The target is the plant protein At2g32090/F22D22.16.

Target sequence: MASLGHIARESSDITRLAQFYKEVFGFEEIESPDFGDLQVVWLNLPGAFAMHIIQRNPSTNLPEGPYSATSAVKDPSHLPMGHHICFSVPNFDSFLHSLKEKGIETFQKSLPDGKVKQVFFFDPDGNGLEVASRS

Starting nanobody, numbered sequentially along the chain: QVQLQESGGGLVQAGGSLRLSCAASGSISSTSVMTWYRQAPGKQREWVATMYGRSWTLYASSVEGRFTLSRDNAKNTVYLQMNSLKPEDTAVYYCNLRQRGVDYWGQGTQVTVSS

Backbone model:
Amino acid sequence: MASLGHIARESSDITRLAQFYKEVFGFEEIESPDFGDLQVVWLNLPGAFAMHIIQRNPSTNLPEGPYSATSAVKDPSHLPMGHHICFSVPNFDSFLHSLKEKGIETFQKSLPDGKVKQVFFFDPDGNGLEVASRS
Amino acid sequence: QVQLQESGGGLVQAGGSLRLSCAASGSISSTSVMTWYRQAPGKQREWVATMYGRSWTLYASSVEGRFTLSRDNAKNTVYLQMNSLKPEDTAVYYCNLRQRGVDYWGQGTQVTVSS
């Protein structure tokens, strides 16, 4: 049976992005191999999966360019049809409240019966995120 | 097009305080990310603190508890209040704005902490 091992993120600032995931979702920093000049931070979400954050190389001429790790979508209302990662949190309403109190731009979506709640937003690098609950 | 200007640097004794300002000109989106970095001579640039959204703040462990971000939306300005300064905080401090996938940088302001 397959399971999700890790996801990778290219970041313009690996320390900043790592701190966001540690504080918001409870990721923990773990030891990474020494990749020489390639700077990385490895995180783990206990019981779930790991995240490998890799320093963007500004001299790279990849076809996607320097923004390939982030969605062209800049408005959270477009995230339901855009690339994103969805997390579950212990308390959806508390999490949503914290986003709004901090002034994070969000897009909320709920099914008409109220059984599925979703909120879409971006991390500090502009990667799409969703938090959802099912009742 | 956005331009950033840092100010508030200077010379201060260890244990002292300074408040840095990063004033932005031009249009600032609600999804923008304002970050302070610092660079000491001969060292790589180091992340210091980030404000995301209106008040979501993140700090490097080396400054947490001593440095505080705030913003004045009417002036399009983000502040870095630096307390309990140490000689190792000596650096040029740069502000960065990431908006719509583009990074804007200020020219930097020197902070020097003497023992």

All structures and effects described here are computed predictions, and none comes from a binding measurement.

## Variant 1: positions 54 and 100

With R54S+R100G, the binder's predicted affinity slipped. The mutations removed a positive charge from each of CDR2 and CDR3. Neither this variant nor the starting design could be placed reliably on the target, so no contacts explained the drop. The starting design remained the baseline, the best design so far.

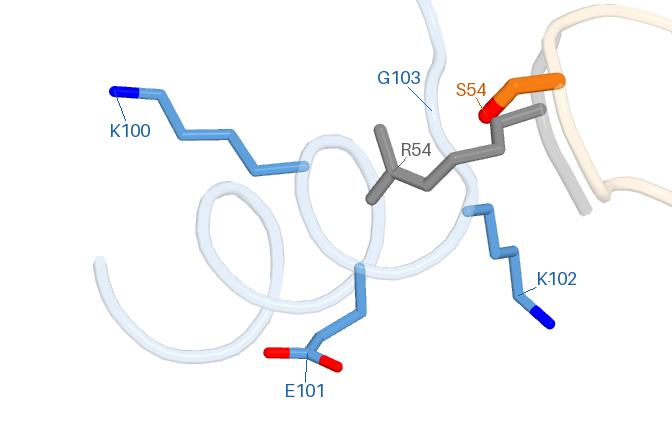
R54S near target residues K100 to G103, with the old side chain in gray, the new one in orange and the target in blue. Each close-up shows one of several predicted models, with close polar atoms joined by dashes; the description keeps to bonds found in a majority of the models.

## Variant 2: positions 35 and 58

The binder was changed by T35D+L58K, and predicted binding suffered. CDR1 gained an acid and CDR2 swapped a hydrophobic side chain for a base. Charges are costly to bury without partners, but the pose was too uncertain to tell whether that mattered.

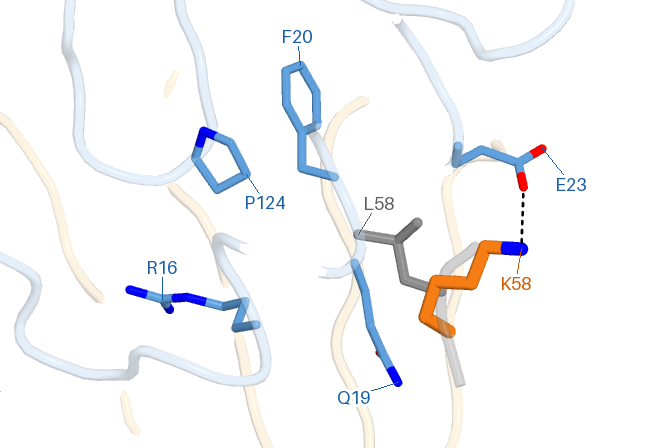
L58K with target R16, Q19, F20 and E23.

## Variant 3: positions 35, 52 and 98

According to the calculations, T35S+Y52H+R98P compromised binding. It trimmed a methyl group in CDR1, shrank an aromatic ring in CDR2 and put a backbone-restricting proline in CDR3. No clear interface emerged to separate their effects.

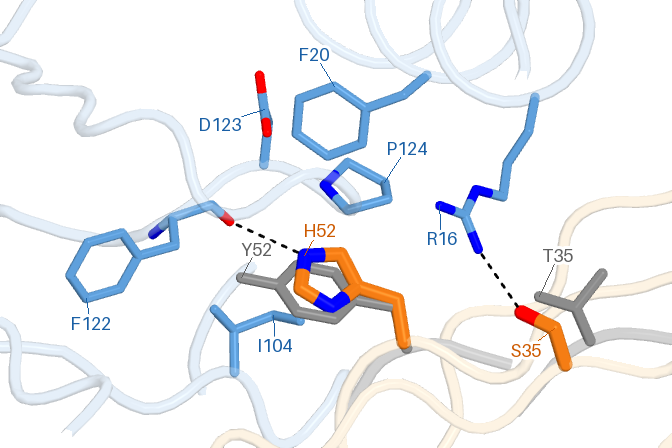
Y52H and T35S with target R16, F20, I104 and P124.

## Variant 4: positions 52, 53 and 58

In this model, Y52N+G53R+L58D left the binder worse at binding the target. CDR2 traded two large, largely nonpolar side chains and a flexible glycine for polar or charged residues. Its position on the target stayed unresolved.

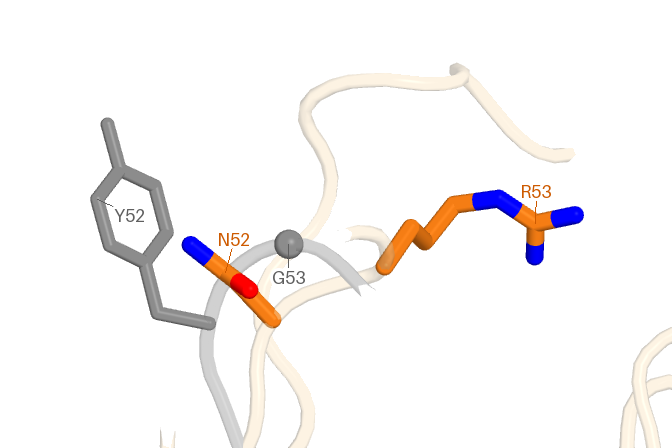
Y52N and G53R, with the old binder laid onto the new pose and no target residue close enough to draw.

## Variant 5: positions 53, 54 and 55

When G53E+R54Y+S55G was introduced, computed affinity fell. This made CDR2 more negative and moved its glycine two places along, again without yielding trustworthy contacts.

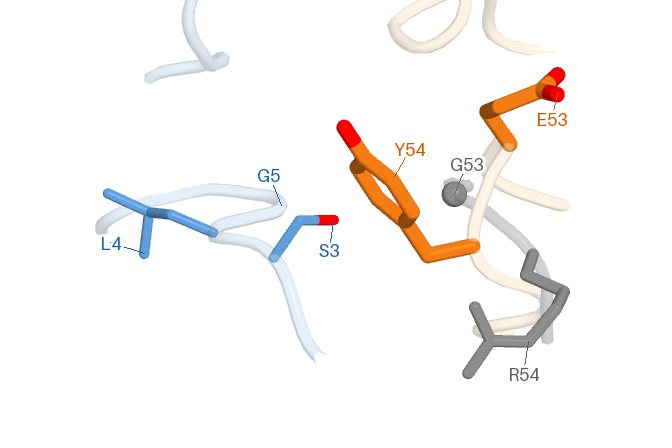
R54Y and G53E with target S3, L4 and G5, the old binder laid onto the new pose.

## Variant 6: positions 30, 55 and 102

Next came S30K+S55Q+V102L, and the predicted result was weaker binding. One side chain grew longer in each CDR, but the binder still had no settled placement that could explain the loss.

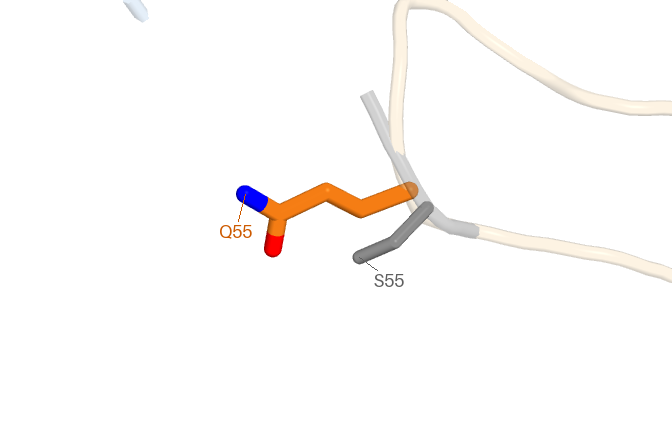
S55Q, with the old binder laid onto the new pose and no target residue within drawing range.

## Variant 7: positions 53, 57 and 101

By the calculations, G53A+T57L+G101L appeared to hurt binding. It added hydrophobic bulk to CDR2 and CDR3 at the cost of two glycines. Such bulk generally pays only where it meets a matching surface, and none could be identified.

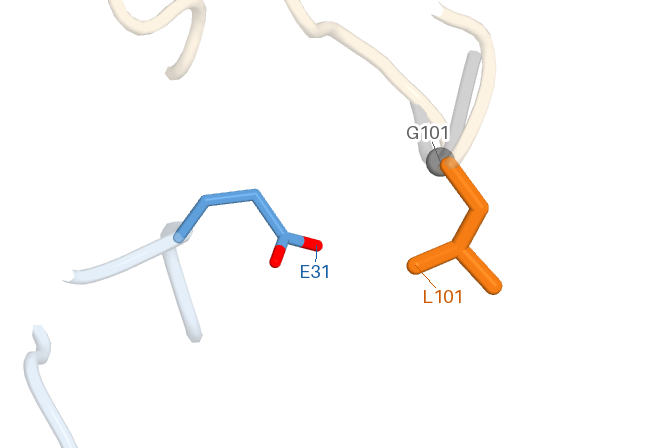
G101L near target E31, with the old binder laid onto the new pose.

## Variant 8: positions 50 and 59

In the model, T50A+Y59L made the nanobody a poorer binder. Both CDR2 mutations removed a hydroxyl group, though the uncertain pose could not show whether a hydrogen bond was lost. The starting design was still the baseline.

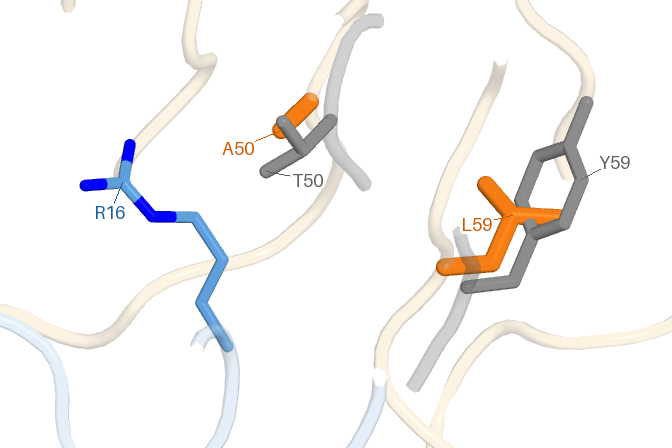
T50A and Y59L with target R16.

## Variant 9: positions 56 and 100

With W56F+R100T, predicted affinity climbed, and a defined pose appeared. In CDR2, F56 nestled against the target's F20, V24, K102 and I104. Those hydrophobic side chains, together with the lysine's carbon stem, suit a nonpolar ring, and phenylalanine may have fitted where the bulkier tryptophan could not.

T100 in CDR3 made no lasting contact, although losing the arginine could have helped indirectly. Both mutations were carried into the new baseline.

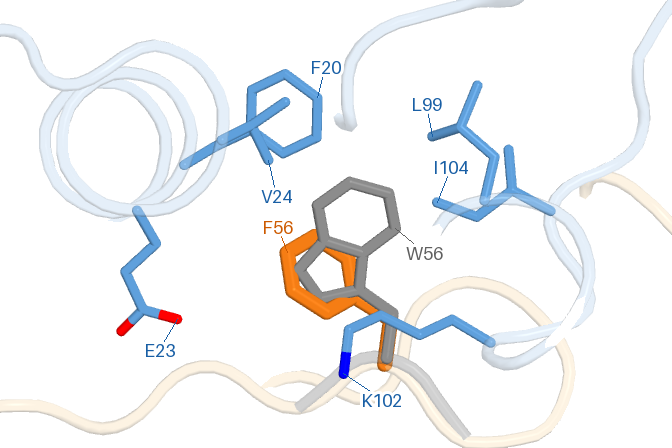
W56F among target F20, V24, K102 and I104.

## Variant 10: positions 30, 58, 59 and 98

The binder received S30Q+L58A+Y59L+R98K, and predicted binding was badly impaired. In the baseline, binder S30 hydrogen-bonded to target E105, while L58 lay against Q19, F20 and E23 on a target helix and Y59 grazed Q19. Binder R98 sat close to another positive charge, target R16.

The variant lost its defined pose. Alanine probably could not cover the helix as leucine had, and lysine kept the positive charge at 98, but no single mutation could be blamed.

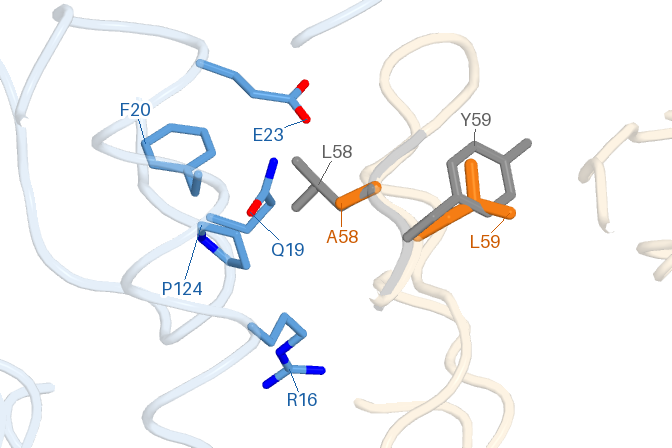
L58A and Y59L with target Q19, F20 and E23, the variant laid onto the baseline's pose.

## Variant 11: positions 31, 54 and 55

The calculations suggested that T31I+R54P+S55D severely compromised binding. Binder T31 had rested against target E105. R54 had touched target G103 and hydrogen-bonded to the backbone of K100, while S55 had bonded to the backbones of E101 and K102.

No reliable pose survived. Exposed backbone carbonyls near a helix end welcome hydrogen-bond donors, so proline and aspartate were plausibly poor substitutes.

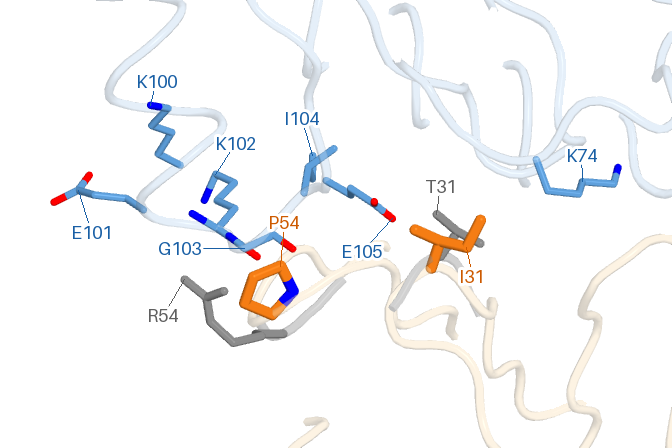
T31I and R54P with target K100 to E105, the variant laid onto the baseline's pose.

## Variant 12: positions 31 and 58

In this model, T31I+L58R left the binder far worse off. The pose became uncertain, along with T31's contact with target E105 and L58's hold on the helix. Arginine might have been expected to pair with target E23, but leucine's compact, nonpolar shape may have mattered more. The mutation at 31 could also have been responsible.

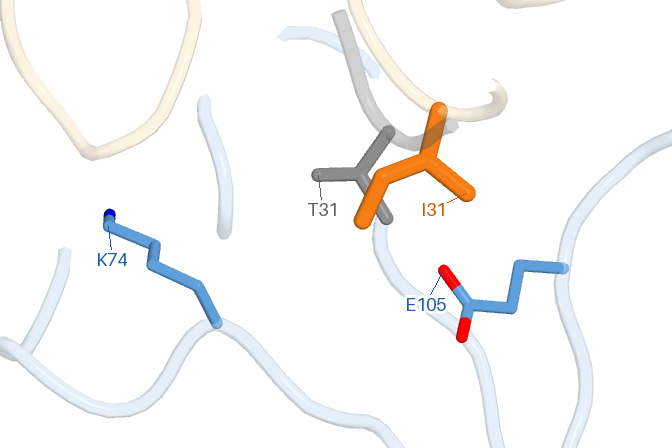
T31I with target K74 and E105, the variant laid onto the baseline's pose.

## Variant 13: positions 31 and 58

With T31H+L58K, computed affinity dropped sharply. Different side chains disturbed the same contacts, at target E105 and along the helix, and the binder again lost its placement. Every replacement of L58 had fared poorly, suggesting a preference for leucine, though none was tested alone. Variant 9 remained the baseline.

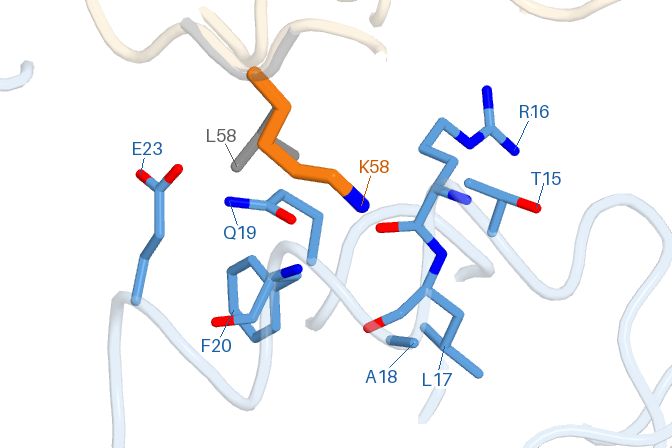
L58K with target Q19, F20 and E23, the variant laid onto the baseline's pose.

## Variant 14: positions 32, 53, 57 and 98

The binder was changed by S32G+G53N+T57A+R98L, and a large predicted gain followed. In CDR3, L98 leaned against target R16, plausibly replacing charge repulsion with contact along the arginine's carbon chain. In CDR2, G53 had only brushed target G103, whereas N53 hydrogen-bonded to the backbones of K102 and G103. Position 32 had no steady contact before or after, and A57 gave up threonine's faint touch on target E23.

The pose also shifted. Binder V33 now met target R16, Y52 bonded to that residue's backbone, and Y37 lay against target D13. In exchange, binder T31, T35 and W47 lost contacts with target E105, R16 and D13, respectively. The credit could not be divided among the mutations, and all four entered the baseline.

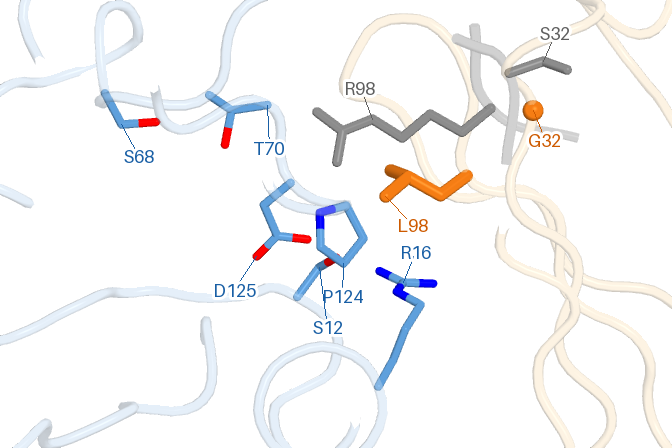
R98L and S32G with target S12, R16, P124 and D125.

## Variant 15: positions 54, 98 and 100

According to the calculations, R54S+L98F+T100G boosted binding. F98 kept leucine's contact with target R16, and an aromatic face may suit arginine better by allowing a cation–π interaction. Binder positions 54 and 100 had no stable contacts before or after.

Binder Y37 lost its packing against target D13, and N96 its hydrogen bond to R16, so the contacts only partly explained the gain. All three mutations were kept. S54 and G100 had also appeared in the weaker variant 1, a reminder to judge mutations in context.

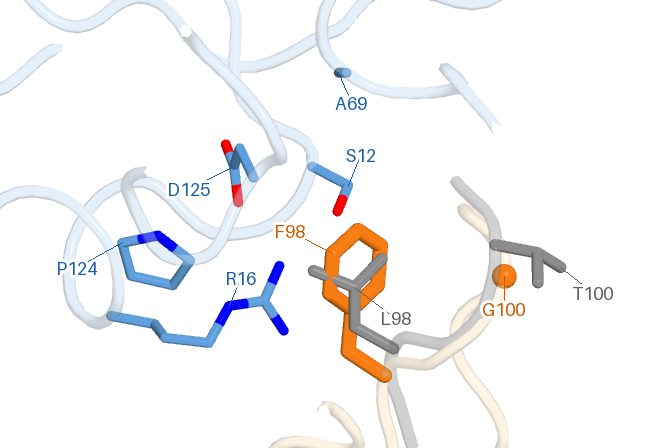
L98F and T100G with target S12, R16, P124 and D125.

## What this target wants

Variant 15 was the best design overall, with a confidently modelled interface and far stronger predicted binding than the start. It carried S32G+G53N+R54S+W56F+T57A+R98F+R100G.

Final sequence: QVQLQESGGGLVQAGGSLRLSCAASGSISSTGVMTWYRQAPGKQREWVATMYNSSFALYASSVEGRFTLSRDNAKNTVYLQMNSLKPEDTAVYYCNLFQGGVDYWGQGTQVTVSS

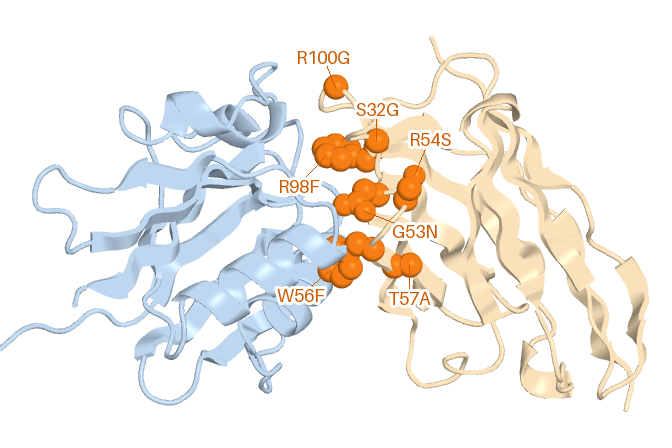
The final complex, with the target in pale blue, the binder in pale orange and side chains that differ from the start as orange spheres.

The predictions favored aromatic and hydrophobic binder side chains along the target helix from T15 to V24. F56 occupied the patch formed by target F20, E23, V24, K102 and I104, while L58 covered Q19 and E23, and framework W47 covered T15 and Q19. Binder Y52 lay against target F20 and P124 and hydrogen-bonded to the backbones of R16 and F20.

Around target R16, they favored nonpolar neighbors and an opposite charge: binder V33 and F98 flanked it, and D103 formed a salt bridge with it while also bonding to target S12. Hydrogen-bond donors suited the edges, with binder N53 reaching the backbone of target K102 and G103, and framework Y37 reaching target D13.

The predictions argued against a positive charge at binder position 98, a charged or very small residue at 58, and possibly a ring as large as tryptophan at 56. Because every variant combined mutations, each of these preferences remains an inference.